Designing a minibinder for a ketosteroid isomerase-related protein

How can a binder cover oily side chains while satisfying charges of both signs beside them? This site on the ketosteroid isomerase-related protein from Prauserella marina poses that problem, mixing methionines and phenylalanines with aspartates and arginines.

Target sequence: MGTETDNLALARRALSHLDTKFSRRESNILQPLFDSFSEDAVFWVPCEPNTPRYGEPARGKQQIIDLFMSDPDFFEGVDIERPVEFIGDGDRIVATFALRYTIRRTGASYRGKEVALIMDFKDGQIVRMTEIQDMSAWSQAYPADAGMLAN

Starting binder, 93 residues: SEAVRRLVEEAVRGVGREAGFWALHRAIGALARESSAEVMDELIEALERAAERERNPRLRERLELLVDFAERMYDYLHGPSGREPSWLRRRRR

Computed backbone of the complex, before any changes:
């Protein structure tokens, strides 16, 4: 009872960094998110398996942390465009929001990027997080066979 | 340290490929967790020197991003280094 009742509160804490304007370069605002994952958690962004960076899920808390810590190398100006909404059903909480950001490689800016984060809880920890979003902007900027940066 | 030297050599050789660039983030994360703050300082300095020597501006930018990532991992795992962040120094030039 208390664990399932608390999952919405845990999700709000885990995603509290979305309420700030701080760059993801400041790792301490992500600590509540990192603390929420179980050791065997999986983070997955559904996309084609050959998609650079996201084609394979991040497996385990360590890989998830490293993935999020790497975000500033690929995106800048990441910010939400509307308040995060939470939809709860005991062991599964969904957060929805819209992002704006610039992809560093291309300099292209995007807005109105709708995201759903599906969080599956067990024993008060996130064991799986699935990020649903349109991946076409990423795949266009980082094609599977982009090759080496020439000389 | 030998681990640092090999990682920097791999970075210089592989940072131009997308799979290589991502693999280097994983390697830096692993090294940060397995080594001391002193070893991470050595890594950061060696990556900075490699970026300074790189003449291709796109490859240099990627090496600079790896420096920045290593500094973020340092701060997360070992606490603030006391050094001015490399990205701030670059911004002033």
């Amino acid at each position: 009872m208390g664990t399932e009742t608390d999952n919405l509160a845990l999700a709000r804490r885990a995603l509290s960094h979305l309420d700030t304007k701080f760059s993801r370069r400041e790792s301490n605002i992500l600590q509540p998110l990192f603390d929420s994952f179980s050791e065997d958690a999986v983070f997955w962004v559904p996309c084609e398996p050959n998609t650079p960076r996201y084609g394979e899920p991040a497996r385990g808390k360590q890989q998830i942390i490293d993935l999020f810590m790497s975000d500033p190398d690929f995106f800048e100006g990441v910010d939400i465009e509307r308040p995060v909404e939470f939809i709860g059903d005991g062991d599964r909480i969904v957060a929805t929001f819209a992002l704006r950001y610039t992809i560093r490689r291309t300099g292209a800016s995007y807005r109105g990027k709708e995201v759903a984060l599906i969080m599956d809880f067990k024993d008060g920890q996130i064991v799986r997080m699935t990020e649903i979003q349109d991946m076409s902007a990423w795949s266009q900027a980082y094609p599977a066979d982009a090759g080496m940066l020439a000389n | 340290s030998e681990a640092v030297r090999r990682l920097v050599e791999e970075a210089v050789r592989g940072v131009g490929r997308e799979a290589g660039f991502w693999a280097l983030h994983r390697a830096i994360g692993a090294l940060a967790r397995e080594s001391s703050a002193e070893v991470m300082d050595e890594l950061i300095e060696a990556l900075e020197r490699a970026a300074e020597r790189e003449r291709n501006p796109r490859l240099r930018e990627r090496l600079e991003l790896l420096v920045d990532f290593a500094e973020r991992m340092y701060d997360y795992l070992h606490g603030p280094s006391g050094r001015e962040p490399s990205w701030l120094r670059r911004r002033r030039r």

All structures and outcomes here are computed rather than measured. Swaps are always in the binder, and the residues they touch belong to the target.

Design 1. What follows from changing glutamate 9 to aspartate and tryptophan 22 to glutamate in the starting binder? Glu9 has no stable contact, while Trp22 rests on target Arg53 and Leu67.

Prediction: Predicted affinity increases greatly, and both swaps enter the running best. Glu22 lies against target Arg53 and Phe74, and binder Phe21 gains target Asp73. Asp9 stays unengaged, so the likelier cause is an acid suiting the nearby arginine.

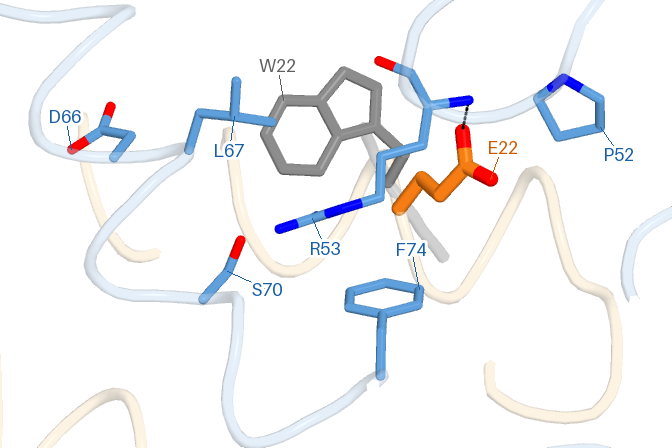
Tryptophan 22 to glutamate near target Arg53, Leu67 and Phe74, with the old side chain gray, the new orange and the target's residues blue. Each close-up shows one of several predicted models, with close polar atoms joined by dashes; a bond that most other predictions lack is treated as absent in the text.

Design 2. How do glycine 16 to isoleucine and leucine 65 to glutamine fare? Gly16, in a loop, shares a backbone hydrogen bond with target Leu149, and Leu65 touches target Asp73 and Arg104.

Prediction: The pair underperforms in silico. Ile16 keeps the bond and adds target Met148, but Gln65 loses Arg104. Reduced packing or a stiffer loop may be responsible.

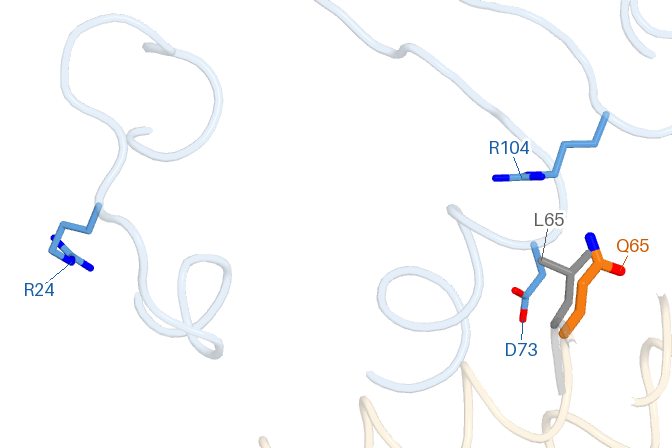
Leucine 65 to glutamine near target Arg24, Asp73 and Arg104.

Design 3. What about arginine 17 to glutamine, glutamate 18 to proline and phenylalanine 21 to leucine? Arg17 touches target Met148, Glu18 forms a salt bridge with target Arg105, and Phe21 covers target Asp73 and Phe74.

Prediction: These swaps are expected to reduce affinity. Gln17 and Pro18 disengage, and Leu21 retains only Phe74. The missing salt bridge and smaller packing surface probably both contribute.

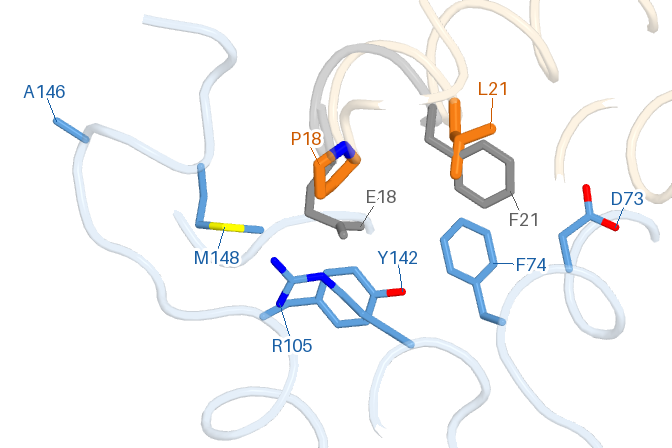
Glutamate 18 to proline and phenylalanine 21 to leucine near target Phe74 and Arg105.

Design 4. Along binder helix 4, Arg62 touches target Leu149, Phe69 covers target Met69 and Ser70, and Arg72 bonds to target Asp73 and the Met69 backbone. What comes of arginine 62 to threonine, phenylalanine 69 to leucine and arginine 72 to alanine?

Prediction: The design scores far below the running best. No reliable pose emerges; shrinking these side chains together plausibly removes too much interface.

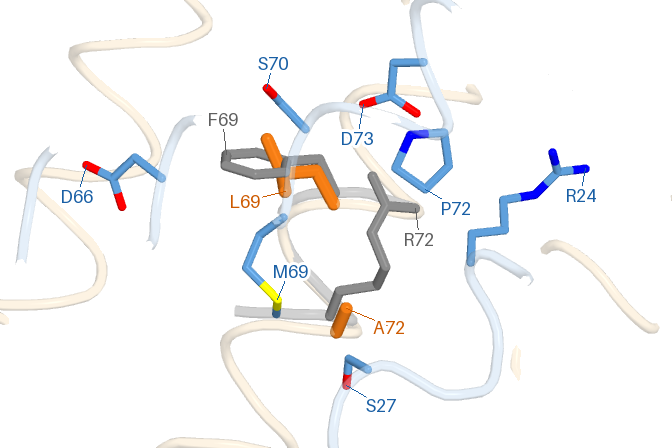
Arginine 72 to alanine and phenylalanine 69 to leucine, overlaid on the earlier pose near target Met69 and Asp73.

Design 5. How do glutamate 18 to tyrosine and aspartate 68 to leucine compare with the running best? Glu18 pairs with target Arg105, whereas Asp68 has no lasting partner.

Prediction: Predicted affinity decreases. Tyr18 reaches target Pro52, Phe74, Tyr142, Leu149 and the Arg53 backbone, while Leu68 stays free. The added packing apparently cannot replace the salt bridge.

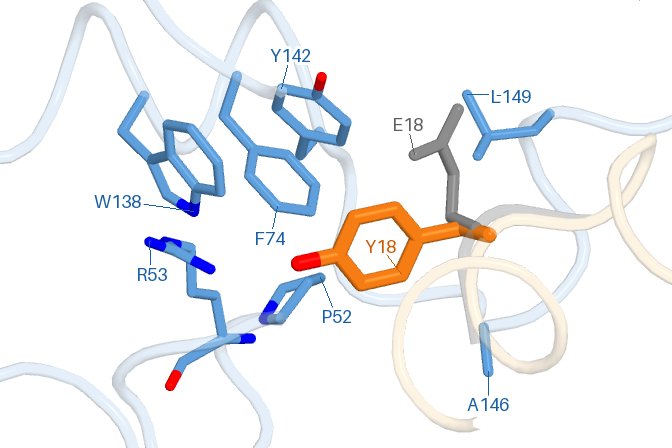
Glutamate 18 to tyrosine among target Pro52, Phe74, Tyr142 and Leu149.

Design 6. Binder Arg33 pairs with target Asp66 and touches Gln62, while binder Arg62 lies on target Leu149, near Arg105. What do arginine 33 to lysine and arginine 62 to serine do?

Prediction: They are predicted to be strongly deleterious. Lys33 keeps only Gln62, Ser62 disengages, and binder Glu18 loses its salt bridge. These losses seem to outweigh any relief from separating like charges.

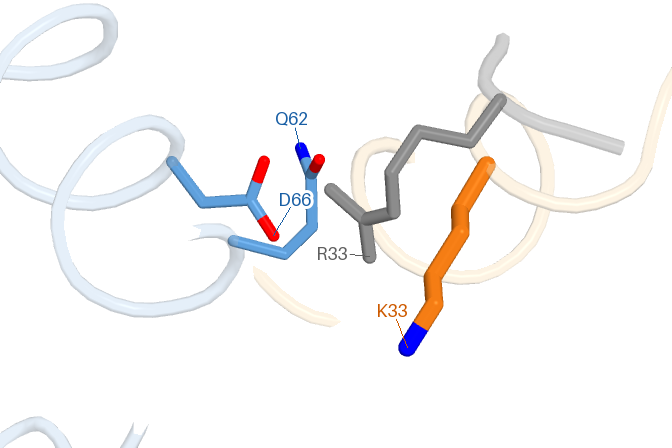
Arginine 33 to lysine beside target Gln62 and Asp66.

Design 7. What follows from arginine 26 to glutamine, leucine 65 to valine and tyrosine 76 to histidine? Arg26 is unengaged, Leu65 touches target Asp73 and Arg104, and Tyr76 meets target Gln31, Phe34 and Ile65.

Prediction: The design underperforms badly in silico. Gln26 remains free, Val65 loses Arg104, and His76 trades Gln31 for target Met69. Valine may be too short, and histidine too polar for this oily patch.

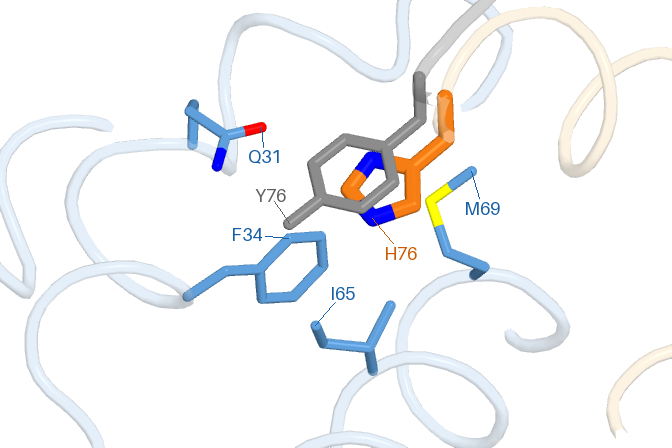
Tyrosine 76 to histidine near target Phe34, Ile65 and Met69.

Design 8. Binder Phe69 covers target Met69 and Ser70, and binder Trp87 leans on target Arg25. How do phenylalanine 69 to arginine and tryptophan 87 to leucine fare?

Prediction: Predicted affinity decreases sharply. The binder cannot be placed with confidence, though a charge against methionine and the loss of both aromatic surfaces are plausible causes.

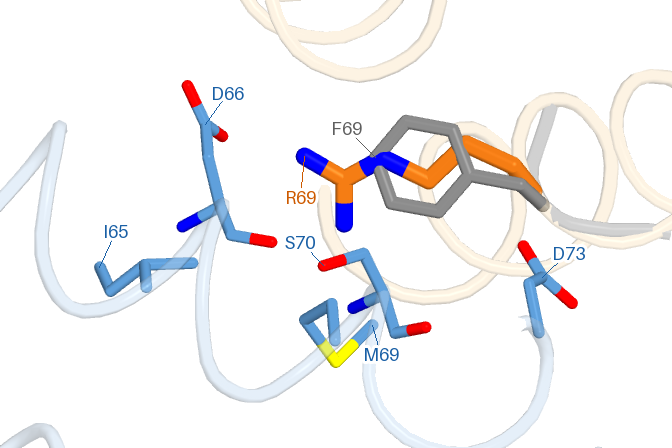
Phenylalanine 69 to arginine, overlaid on the earlier pose near target Met69 and Ser70.

Design 9. What about arginine 17 to aspartate, tyrosine 74 to arginine and arginine 91 to alanine? Arg17 touches target Met148, Tyr74 is unengaged, and Arg91 sits near target Arg25.

Prediction: This set is expected to enhance affinity and is carried forward. Asp17 still touches Met148, while Arg74 and Ala91 have no stable partners. Less repulsion from Arg25 may help, but no swap is tested alone.

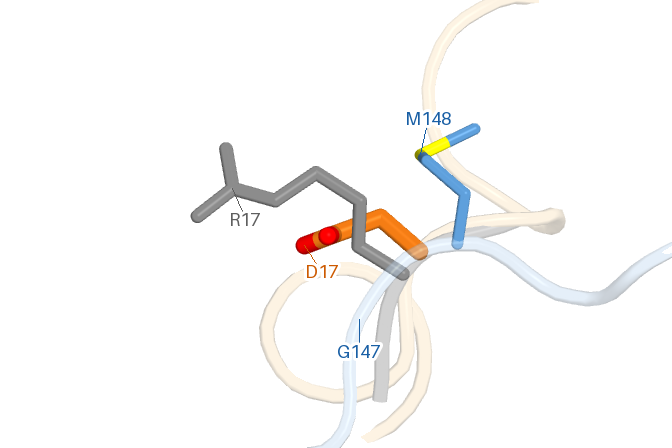
Arginine 17 to aspartate beside target Gly147 and Met148.

Design 10. What comes of arginine 72 to valine and methionine 73 to tyrosine? Arg72 bonds to target Asp73 and the backbone of Met69, a residue that binder Met73 also touches.

Prediction: The design scores far below the running best, with no dependable pose. Valine cannot supply arginine's polar bonds, and tyrosine might crowd target Met69.

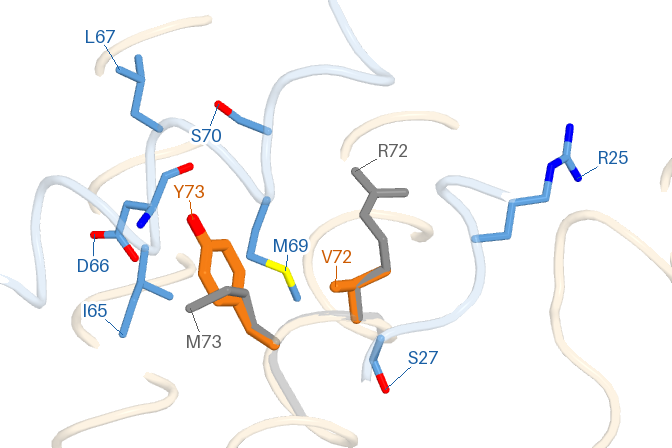
Arginine 72 to valine and methionine 73 to tyrosine, overlaid on the earlier pose near target Met69.

Design 11. Binder His25 hydrogen-bonds to target Asp73, Leu65 touches target Asp73 and Arg104, and Met73 meets target Met69. What do histidine 25 to isoleucine, leucine 65 to glutamate and methionine 73 to valine do?

Prediction: They are expected to reduce affinity greatly. The new contacts are uncertain, but target Asp73 would presumably lose a hydrogen bond and gain a repelling neighbor.

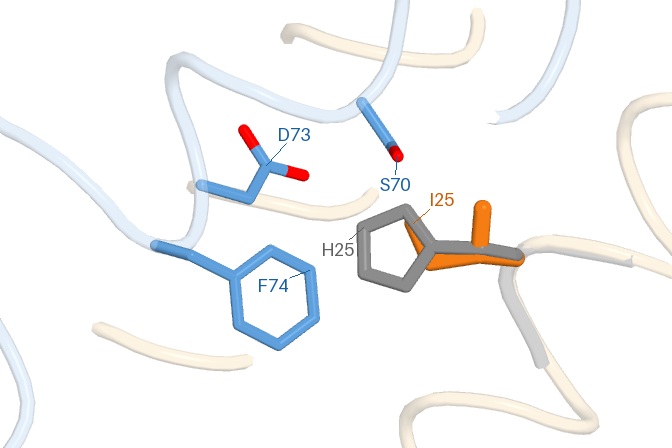
Histidine 25 to isoleucine, overlaid on the earlier pose near target Ser70, Asp73 and Phe74.

Design 12. How do arginine 62 to glutamate and phenylalanine 69 to valine fare? Arg62 rests on target Leu149, and Phe69 on target Met69 and Ser70.

Prediction: Predicted affinity decreases steeply, and the pose is unresolved. Valine probably covers too little of the ring's footprint, although the charge reversal could also matter.

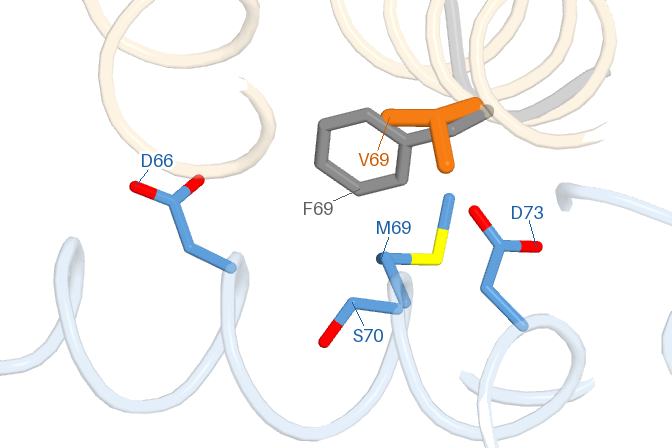
Phenylalanine 69 to valine, overlaid on the earlier pose near target Met69 and Ser70.

Design 13. Binder Glu18 and Arg72 form salt bridges with target Arg105 and Asp73, respectively. What follows from glutamate 18 to aspartate and arginine 72 to lysine?

Prediction: The pair is predicted to be about neutral and is not kept. Asp18 preserves its bridge and adds a backbone bond to target Gly147. Lys72 loses Asp73 but bonds to the backbones of target Arg24 and Met69, so gains may offset losses.

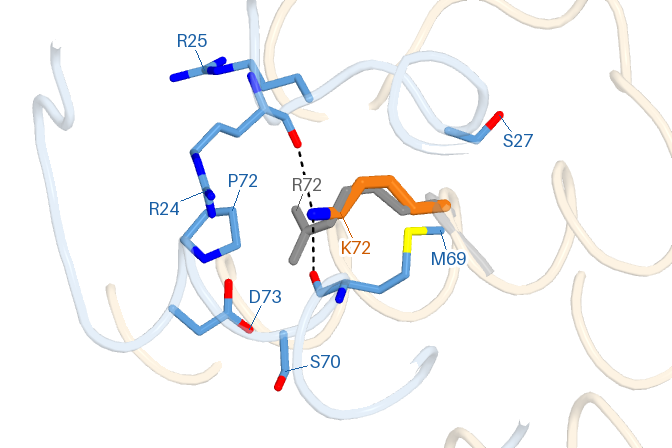
Arginine 72 to lysine near target Arg24, Met69 and Asp73.

Design 14. What about arginine 33 to glutamine and arginine 62 to isoleucine? Arg33 pairs with target Asp66, and Arg62 touches target Leu149.

Prediction: The design underperforms by a wide margin in silico. Gln33 hydrogen-bonds to target Gln62 but loses Asp66, Ile62 only grazes Leu149, and binder Glu61 parts from target Arg104. The lost salt bridges are a likely cause.

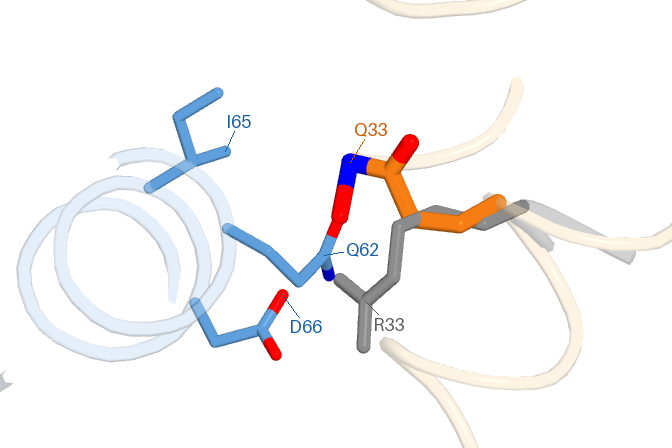
Arginine 33 to glutamine near target Gln62, Ile65 and Asp66.

Design 15. What do glycine 29 to alanine and tyrosine 76 to leucine do? Gly29 just brushes target Asp66, while Tyr76 meets target Gln31, Phe34, Ile65 and Met69.

Prediction: The design outperforms the running best in silico and replaces it. Ala29 settles against Asp66, Leu76 keeps Phe34 and Met69, and binder Glu22 gains a hydrogen bond to target Tyr142. Alanine may fill a gap and steady helix 2, while leucine plausibly suits the oily patch.

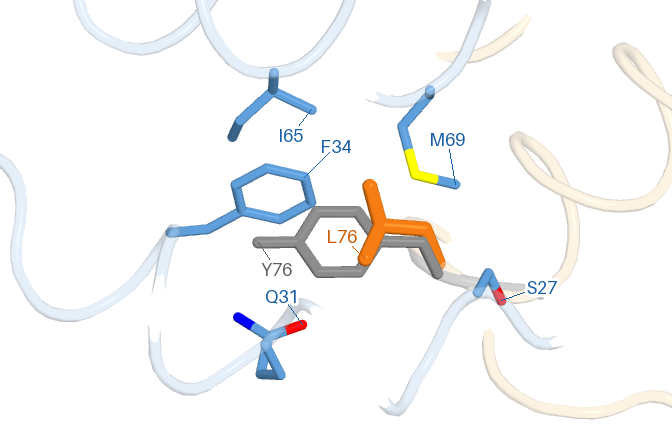
Tyrosine 76 to leucine near target Phe34, Ile65 and Met69.

Design 16. How do glutamate 18 to histidine and arginine 72 to lysine fare? Glu18 now bonds to target Arg105, Tyr142 and Gly147, and Arg72 to target Asp73 and the Met69 backbone.

Prediction: They are predicted to be deleterious. His18 merely touches Tyr142, and Lys72 retains only Met69. Since lysine was tolerated alongside Asp18, losing the acid is the likelier cause, though the backgrounds differ.

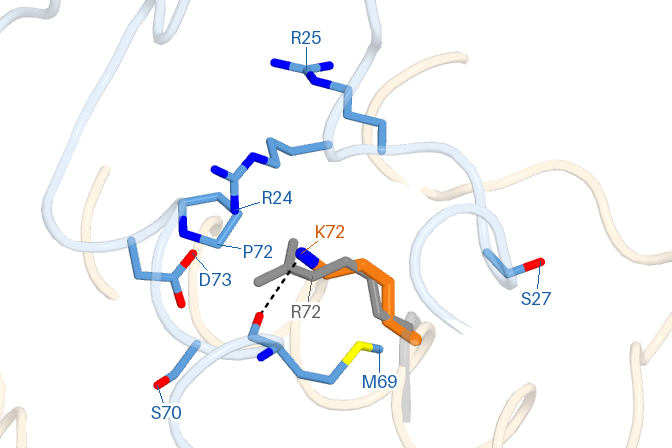
Arginine 72 to lysine near target Arg25, Met69 and Asp73.

The overall best is design 15, which also carries the swaps of designs 1 and 9 and scores far above the start in silico.

Final sequence: SEAVRRLVDEAVRGVGDEAGFEALHRAIAALARESSAEVMDELIEALERAAERERNPRLRERLELLVDFAERMRDLLHGPSGREPSWLRRARR

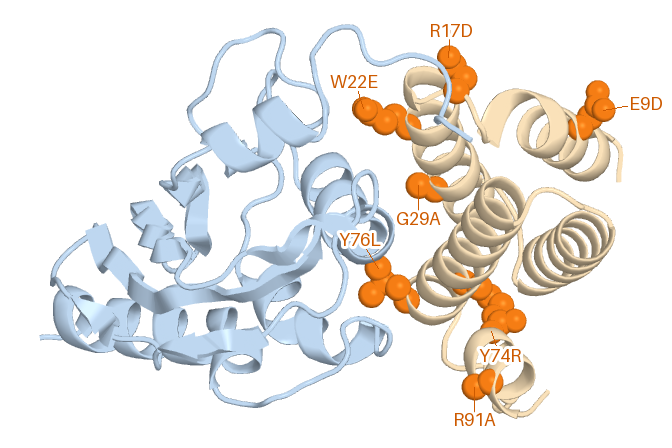
The final complex, with the target pale blue, the binder pale orange and side chains that differ from the start as orange spheres.

On binder helix 2, the predictions favor an acid at 18 for target Arg105, glutamate over tryptophan at 22, Phe21 and His25 against target Asp73 and Phe74, and Ala29 and Arg33 facing target Asp66. On helix 4, they favor Arg62 against target Leu149, Leu65 reaching target Arg104, and nonpolar Phe69, Met73 and Leu76 around target Met69, with a long, positive side chain at 72 bonding to its backbone.

Because the swaps come in groups, each preference is an inference. Taken together, the predictions argue against removing the acid at binder position 18, replacing Arg33, Arg62 or Phe69, shortening Leu65 or making it polar, and putting a small nonpolar residue at 72.